Designing a nanobody against YgiN

A small serine, set in a helix among lysines and hydrophobic side chains, marks the site considered here on the bacterial quinol monooxygenase YgiN. Every structure and binding outcome below comes from computation, not measurement.

Target sequence: MAQTSTAPVVRMAELEIDPAQLDAYTALLTEEIEASVRIEPGVLALNAVAVKGSPNQIRILEVYADQAAYEAHLKTPHFLKYKSGTAAMVRSLRLIETDPVMLCSKPGKGADACSPATR

Starting nanobody (VHH): QVQLVETGGGLVQPGGSLRLSCTASGFSVSDDAMNWVRQAPGKGLEWLSSIFGKEGYTTYADSVKGRFTISRDNAKNTLYLQMNSLQPDDTAVYFCARLIIEDWDSFKMYWGQGTQVTVSS

Structure prediction before any mutation:
């Protein structure tokens, strides 16, 4: 039976970080991601990577269960700490709205490996 | 008109203490995330601490945790930073800043003029 009651919010964040502050930025980002996934059931995935050869070029794939989950995330203490703490470290930021084609991962602790796009 | 005015900076000896104040007008300090940020000579901006939410949640940068305390007085519409165990590398201009987050990629920062703190023998 198809589940049609949720519309996930999926976004790609592209950031350029001041290279002199990259270690401090990464510490704040890591803390924010860990807290978000642990505390907020509506944060389904936050995966951050650095472009190989350009470590200050950060890409984050963000998956939220729905719009309400996304809006709640923006009000959490851990997001506010991250945003406040990193505001002066970020040289540029682009948030790209996306439609998922396929979201897959290996199950860690009982999570499904793949979630096909929902309409 | 939104305005933030910092006071309380000055010269202090190593190991000393100072309390900075930031008086806000045009908004309530309880409504938004309020921040302390510093800029050491020749350096970039360094975030230190935030207080936010009606409950007054606080967070700190690792570099100041245990030494600095952020607080606010909503009746006086004033933000504070108590700084203890000051060392020469705490020398900087200290700014209070109001952060308004509208969306993940959309925010506004309002800054005060800053107050100079100098830690020297």
């Amino acid at each position: 039976m198809a589940q049609t009651s949720t519309a996930p919010v999926v976004r790609m964040a592209e950031l350029e970080i001041d290279p002199a502050q990259l270690d401090a930025y990464t510490a704040l980002l890591t803390e924010e991601i860990e807290a978000s996934v642990r505390i907020e059931p509506g944060v389904l995935a936050l995966n951050a990577v650095a472009v190989k050869g350009s470590p200050n070029q950060i890409r984050i794939l963000e998956v939220y269960a729905d719009q309400a989950a996304y809006e709640a995330h923006l009000k959490t203490p851990h997001f506010l700490k991250y945003k406040s703490g990193t505001a002066a470290m970020v040289r540029s930021l682009r948030l790209i709205e996306t439609d998922p084609v396929m979201l897959c991962s290996k199950p860690g602790k009982g999570a499904d490996a793949c979630s096909p796009a929902t309409r | 008109q939104v305005q933030l005015v910092e006071t309380g900076g000055g010269l202090v000896q190593p190991g000393g203490s100072l309390r900075l104040s930031c008086t806000a007008s045009g908004f309530s300090v309880s409504d938004d995330a309020m921040n302390w940020v510093r800029q050491a000579p020749g350096k970039g901006l360094e975030w230190l601490s935030s207080i936010f939410g009606k409950e007054g949640y606080t967070t700190y940068a690792d570099s100041v945790k245990g030494r600095f305390t952020i607080s606010r007085d909503n009746a006086k519409n004033t933000l504070y930073l108590q700084m203890n165990s000051l060392q020469p590398d705490d020398t900087a201009v200290y700014f209070c800043a109001r952060l308004i987050i509208e969306d993940w990629d959309s925010f506004k920062m309002y800054w005060g003029q800053g107050t100079q703190v100098t830690v020297s023998s």

Numbering is sequential along each chain and follows no antibody scheme. The serine is target S84, which hydrogen bonds with binder N35 in CDR1. Binder framework residues L45 and W47 cover target K81, S84, G85 and A88, while CDR2 lies against target P77, L80 and K81. In CDR3, binder D103 forms a salt bridge with target R11, and binder W104 sits in a largely hydrophobic pocket. Each trial is compared with the best design so far, called the parent sequence.

Trial 1. Suppose we introduce S30->I/F52->M/W104->G. What happens to binding? Result: Predicted binding stays about the same, and the parent sequence stands. Glycine gives up the tryptophan's hydrogen bond to target E62 and its packing in the pocket, which includes target L15, Y70, F79 and Y82. In CDR2, methionine covers target P77 and L80 as phenylalanine does, and CDR1 position 30 has no lasting contact either way. Binder F107 gains target K83, but the contacts do not explain why emptying the pocket costs so little.

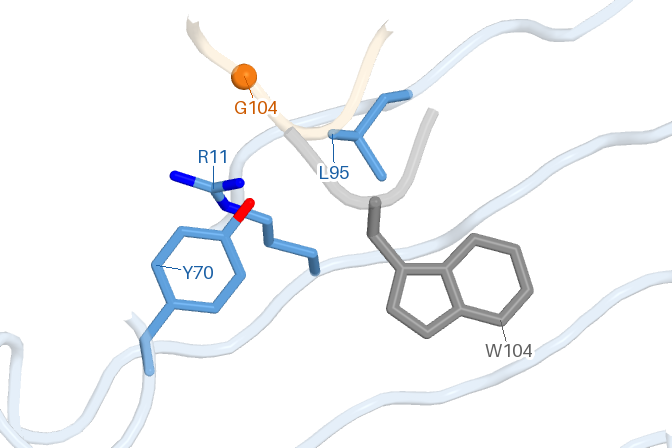
Binder W104->G near target R11, Y70 and L95, with the old binder laid onto the new pose, the old side chain gray, the new one orange and target residues blue. Each close-up shows one of several predicted models, with close polar atoms joined by dashes; the description keeps to bonds found in a majority of the models.

Trial 2. Is binding diminished in the A33->V/Y57->I/I101->K variant? Result: No; it is predicted to be enhanced, and all three substitutions carry forward. In CDR1, valine reaches target L80, a hydrophobic contact alanine lacks. Isoleucine in CDR2 keeps target P77, while CDR3 position 101 trades target F79, L80 and K83 for L74. The binder shifts: its W104 leaves the pocket, its D105 forms a salt bridge with target R11, and its F107 settles against target F79 and K83. Any of these changes may contribute.

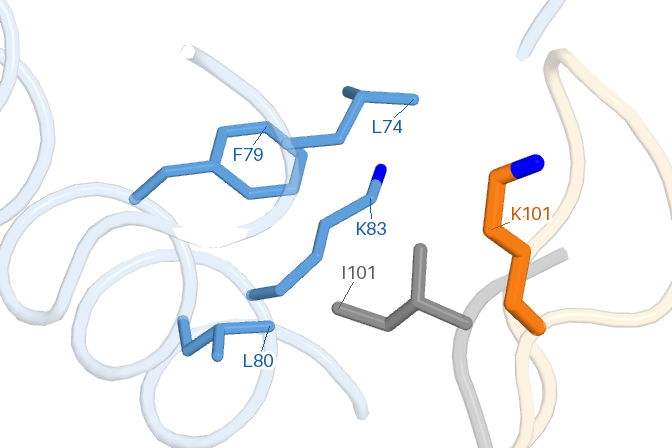
Binder I101->K with target L74, F79, L80 and K83.

Trial 3. Is this binder improved by T59->S/K101->M/F107->I? Result: It appears not; predicted binding worsens, and the variant is dropped. Serine in CDR2 still meets target K81. In CDR3, methionine adds target F79 and K83, but isoleucine loses the phenylalanine's contacts with target L74 and F79. The binder also moves, breaking the salt bridge to target R11, and these losses may outweigh the gains.

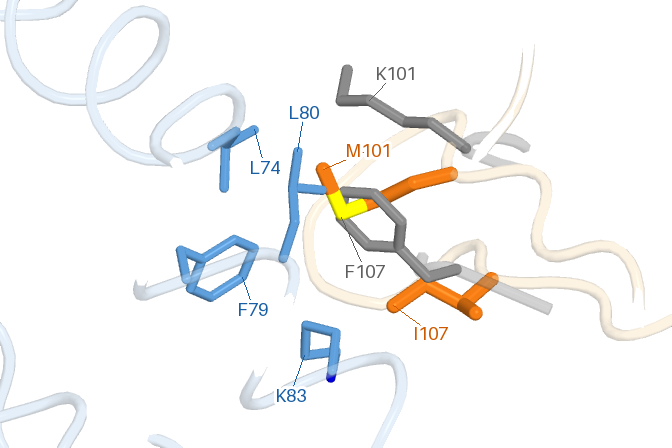
Binder K101->M/F107->I with target L74, F79, L80 and K83.

Trial 4. What happens to binding if we go with N35->H/D105->W/F107->Q? Result: Predicted binding gets much weaker, so the parent sequence stays. The variant cannot be placed reliably, leaving its contacts unknown. It replaces the binder's hydrogen bond partner for target S84, the charge paired with target R11 and the ring against target F79, and any of these could matter.

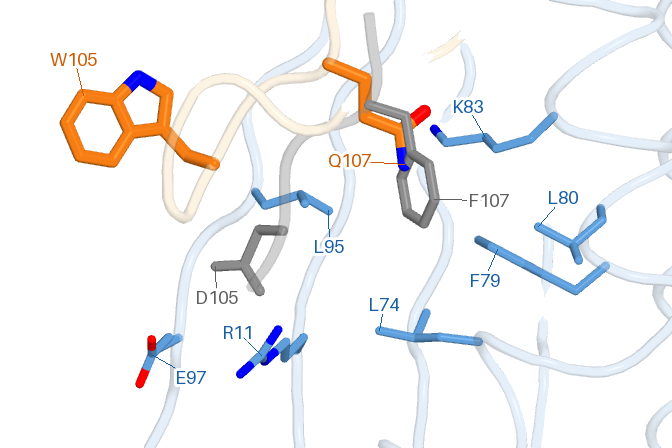
Binder D105->W/F107->Q, laid onto the earlier pose, near target R11, L74, F79 and K83.

Trial 5. Does V33->I/S50->V/L99->I leave affinity intact? Result: No, predicted affinity drops sharply, and nothing is kept. In the parent sequence, V33 meets target L80, S50 in CDR2 grazes target S84, and L99 in CDR3 rests on target K83. Extra bulk or altered branching may fit poorly so near the helix, but there is no dependable model of the complex to show it.

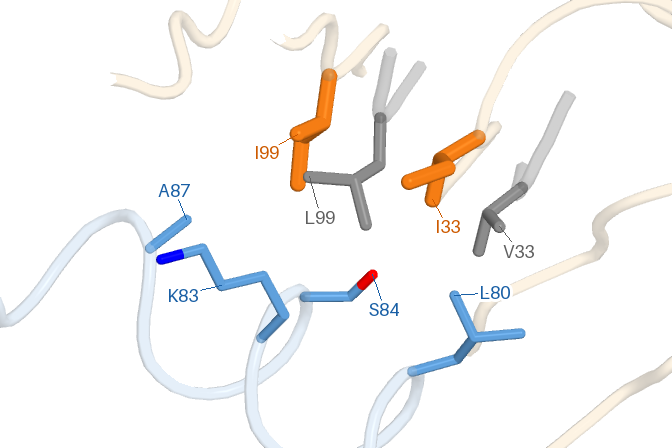
Binder V33->I/L99->I with target L80, K83, S84 and A87.

Trial 6. If we introduce D32->N/I57->K/K101->Q, what happens to binding? Result: Computed binding stays roughly put, and the parent sequence is retained. Binder position 32, in CDR1, has no stable contact before or after. Lysine only brushes target P77 and glutamine only brushes target L74, suggesting that some looseness at these two contacts is tolerated.

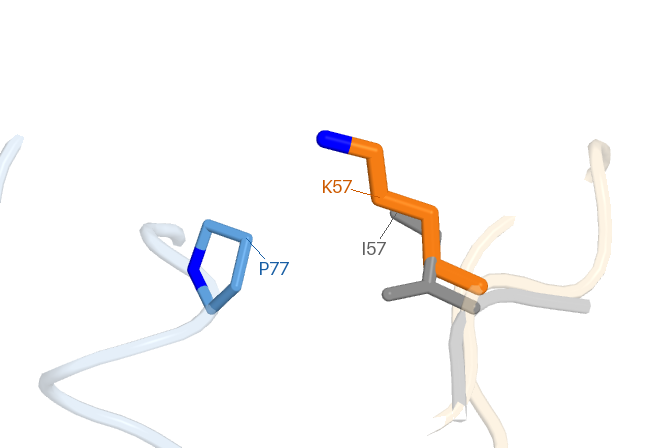
Binder I57->K beside target P77.

Trial 7. Is binding diminished in the T59->V/W104->M/F107->P variant? Result: Yes, greatly diminished in the prediction, and the variant is set aside. No reliable pose emerges. Valine removes a hydroxyl beside target K81, while methionine replaces a tryptophan already out of steady contact. Proline removes the ring lying on target L74, F79 and K83, and may also distort CDR3.

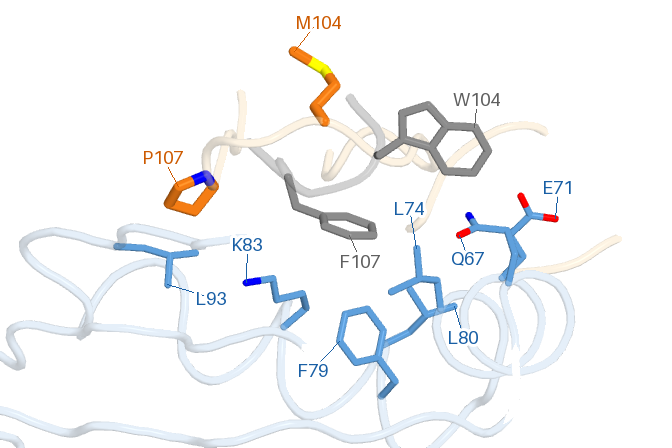
Binder W104->M/F107->P, laid onto the earlier pose, near target L74, F79, K83 and L93.

Trial 8. Is this binder improved by F52->W/K101->H/D105->Y? Result: It appears not; predicted binding worsens greatly, and the parent sequence stands. The variant's placement is uncertain. Tyrosine cannot reproduce the aspartate's salt bridge to target R11, which is one plausible cause. The larger ring facing target P77 and L80, or the histidine replacing the lysine on target L74, could also contribute.

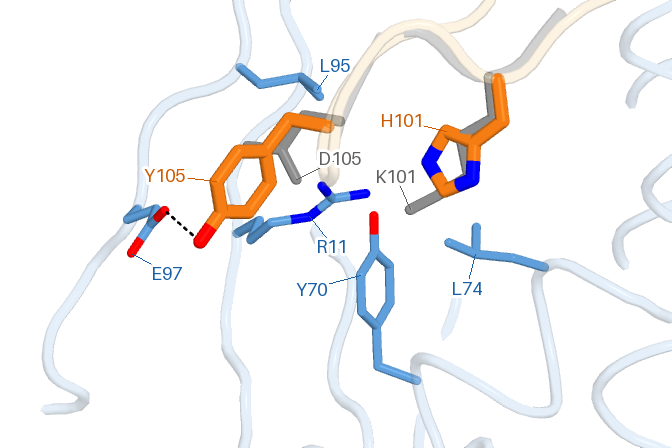
Binder K101->H/D105->Y with target R11, Y70, L74, L95 and E97.

Trial 9. What happens to binding if we go with S30->I/E102->D/W104->L? Result: It is predicted to improve, and this becomes the parent sequence. Binder positions 30 in CDR1 and 102 in CDR3 make no lasting contact in either form. Leucine just reaches target L95, and binder K101 loses its packing against target L74. These contacts do not explain the gain.

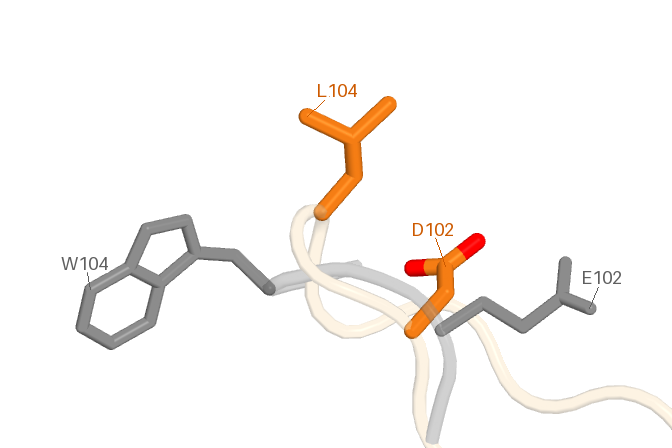
Binder E102->D/W104->L, with the old binder laid onto the new pose and no target residue near enough to draw.

Trial 10. Does F52->P/I57->P/L104->F leave affinity intact? Result: No, computed affinity falls steeply, and the variant is dropped. Phenylalanine grazes target L95 just as leucine does, but the two CDR2 prolines give up the packing on target P77 and L80. The binder shifts, bringing its W47 onto that patch and losing the hydrogen bond from its N35 to target S84. Lost hydrophobic surface or a constrained backbone could be responsible.

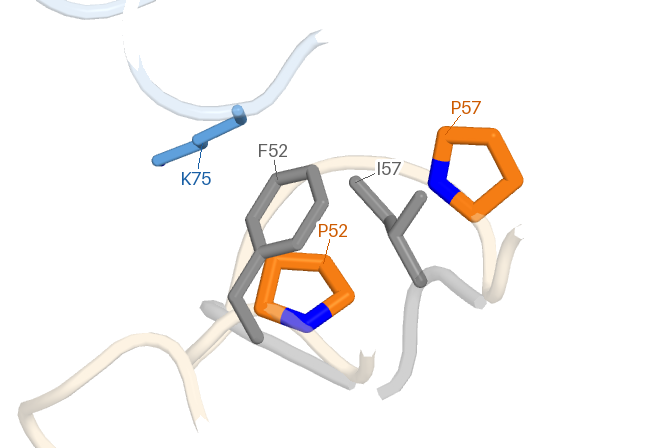
Binder F52->P/I57->P near target K75, with the old binder laid onto the new pose.

Trial 11. Suppose we introduce D32->N/L104->W/S106->N. What happens to binding? Result: Predicted binding increases, and all three substitutions carry forward. The restored tryptophan only skims target L95 and does not refill the pocket. Asparagine at CDR3 position 106 lightly touches target L93 and L95, as serine does, and binder position 32 loses a negative charge without gaining a contact. Binder framework K65 now lies near the similarly charged target K81. Nothing here clearly accounts for the improvement.

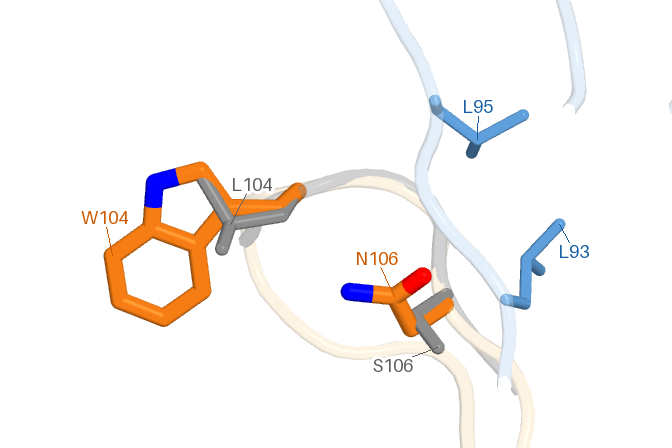
Binder L104->W/S106->N with target L93 and L95.

Trial 12. Is binding diminished in the V33->Y/F52->W/M109->F variant? Result: Yes, it is predicted to be diminished, so the parent sequence stays. Tyrosine adds hydrogen bonds to the backbone of target L80 and K81, and tryptophan extends its packing to target K75. In CDR3, phenylalanine covers target S84 and A87 as methionine does. Despite the added contacts, three larger side chains may be hard to accommodate against the helix.

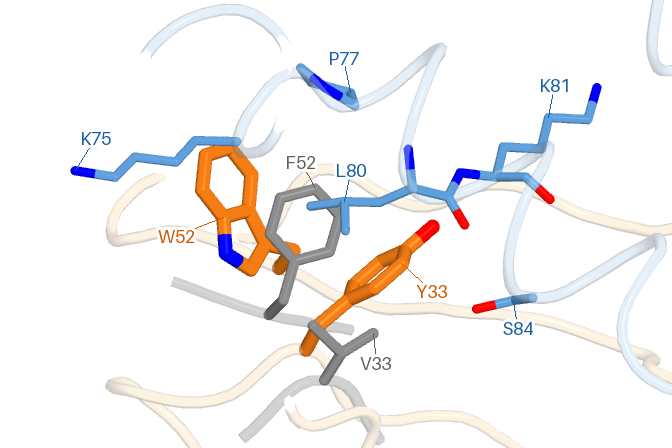
Binder V33->Y/F52->W with target K75, P77, L80, K81 and S84.

Trial 13. Is this binder improved by V29->F/I57->K/I100->V? Result: It appears not; modelled binding is far weaker, and nothing is kept. Lysine preserves the packing on target P77, and binder positions 29 in CDR1 and 100 in CDR3 have no steady contact either way, so the contacts leave the loss unexplained. Since I57->K is tolerated in trial 6, the other two substitutions may be disturbing loop shape.

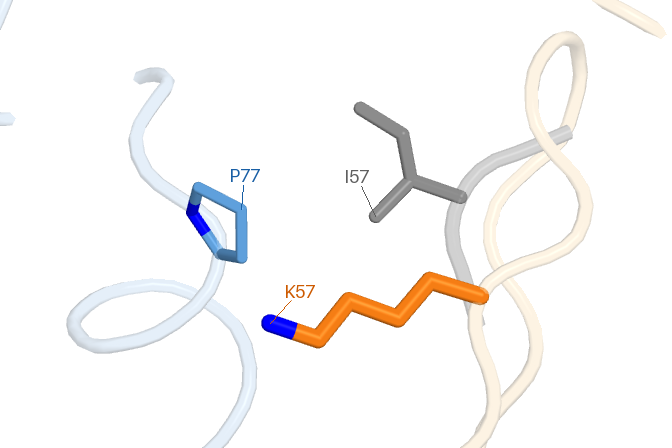
Binder I57->K beside target P77.

Trial 14. What happens to binding if we go with N35->Y/F52->L/L99->V? Result: Binding is expected to get much weaker, and the variant is set aside. It has no trustworthy pose. Tyrosine may be too large for the spot where asparagine hydrogen bonds with target S84. The other substitutions shrink the side chains that cover target P77, L80 and K83.

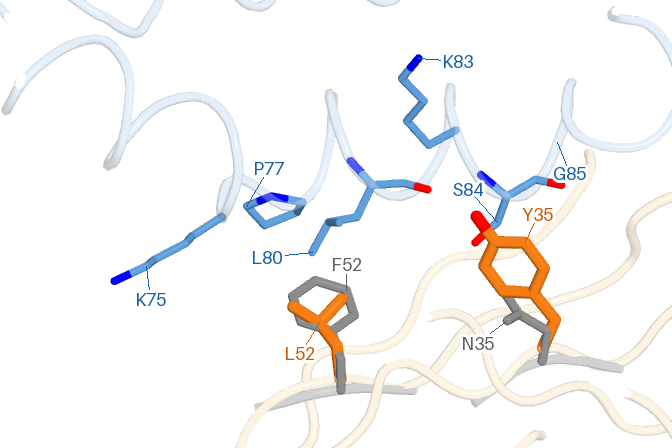
Binder N35->Y/F52->L, laid onto the earlier pose, near target P77, L80, K83 and S84.

Trial 15. Does N35->E/T59->A/D105->P leave affinity intact? Result: No, predicted affinity drops a long way, and the parent sequence stands. In the parent sequence, D105 now hydrogen bonds with target Y70 and lies against target L74. Proline has no side chain group for that bond, glutamate brings length and charge to the position facing target S84, and alanine offers less surface to target K81. Without a reliable pose, each remains only a possible cause.

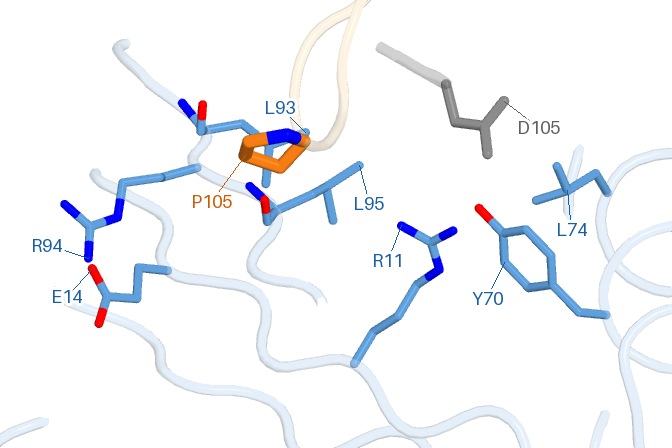
Binder D105->P, laid onto the earlier pose, near target R11, Y70, L74 and L95.

Trial 16. If we introduce F52->I/I57->L/N106->V, what happens to binding? Result: Predicted binding holds about level, and the parent sequence is retained. Isoleucine keeps target P77 and L80, leucine keeps target P77, and valine only brushes target L95. Binder F107 gains target L74 and L80. In this combination, aliphatic side chains appear sufficient for the CDR2 contacts.

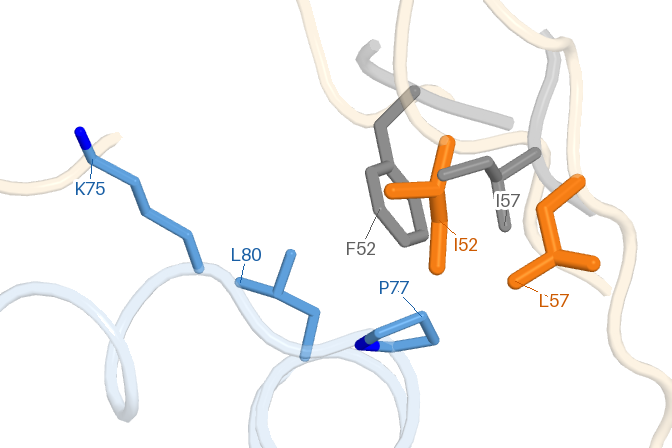
Binder F52->I/I57->L with target K75, P77 and L80.

Trial 17. Is binding diminished in the F52->L/N106->L/F107->W variant? Result: Yes, computed binding is diminished, and the variant is dropped. Binder L52 holds target L80 but loses target P77. Binder L106 packs against target L93, and W107 adds target L80 to the phenylalanine's contacts. The lost CDR2 contact or the bulkier CDR3 ring may outweigh these additions.

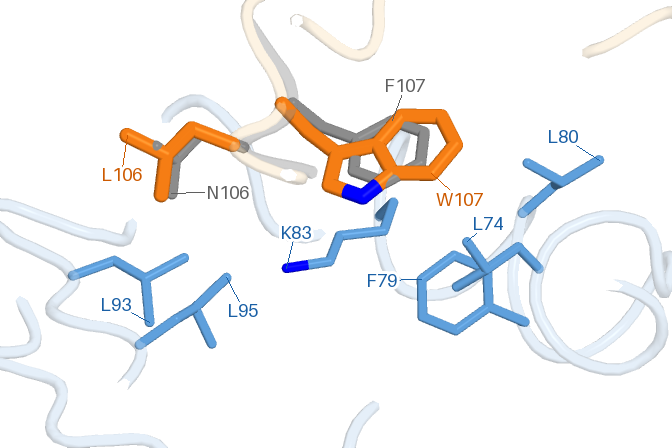
Binder N106->L/F107->W with target F79, L80, K83, L93 and L95.

Trial 18. Is this binder improved by V33->Y/D105->Y/F107->H? Result: It appears not; predicted binding worsens severely, and the parent sequence stays. The complex cannot be modelled with confidence. Large rings replace the compact side chains facing target L80 and Y70, and a more polar ring replaces the one on target F79 and K83. Crowding and poorer hydrophobic packing are both plausible.

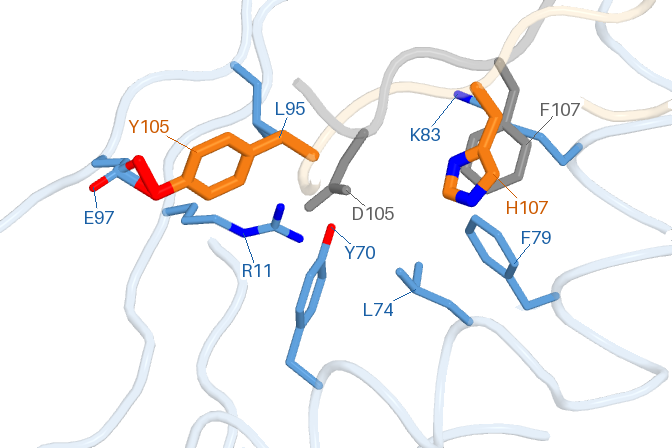
Binder D105->Y/F107->H with target R11, Y70, L74, F79 and K83.

The best design overall comes from trial 11: QVQLVETGGGLVQPGGSLRLSCTASGFSVIDNVMNWVRQAPGKGLEWLSSIFGKEGITTYADSVKGRFTISRDNAKNTLYLQMNSLQPDDTAVYFCARLIKDDWDNFKMYWGQGTQVTVSS

It differs from the start by S30->I/D32->N/A33->V/Y57->I/I101->K/E102->D/S106->N. Its predicted binding is far better than that of the starting design, and its interface is modelled with moderate confidence.

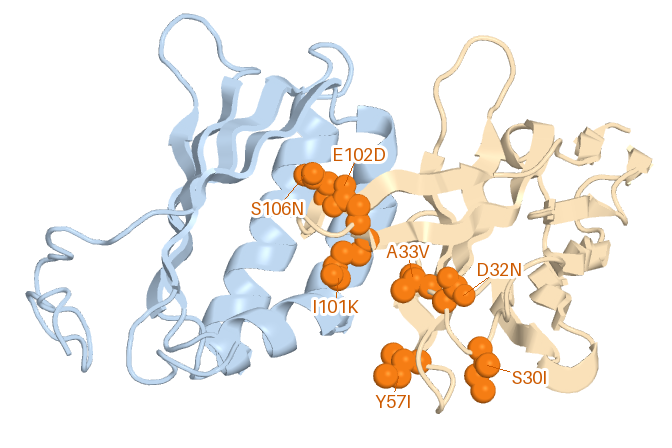
The whole final complex, with the target pale blue, the binder pale orange and side chains that differ from the start as orange spheres.

The predictions favor a binder that fits closely along the target's helical stretch from P77 to A88. Small polar side chains, binder N35 and S50, hydrogen bond with target S84. Around them, binder L45, W47, T59, L99 and M109 cover target K81, K83, S84, G85, A87 and A88. Target P77 and L80 suit a compact valine at binder position 33 and hydrophobic side chains at 52 and 57, with some latitude at the latter two. In CDR3, the predictions favor aspartate at 105 to hydrogen bond with target Y70, and phenylalanine at 107 against target F79 and K83. Filling the pocket with binder W104 appears unnecessary.

The predictions argue against replacing binder N35, T59, L99, D105 or F107, since every variant that does so fares worse. They also disfavor prolines in CDR2, side chains larger than valine at binder position 33, and tryptophan or leucine at 52. Because the substitutions always come in groups, these preferences are inferred from patterns across trials, and none is established for a single residue alone.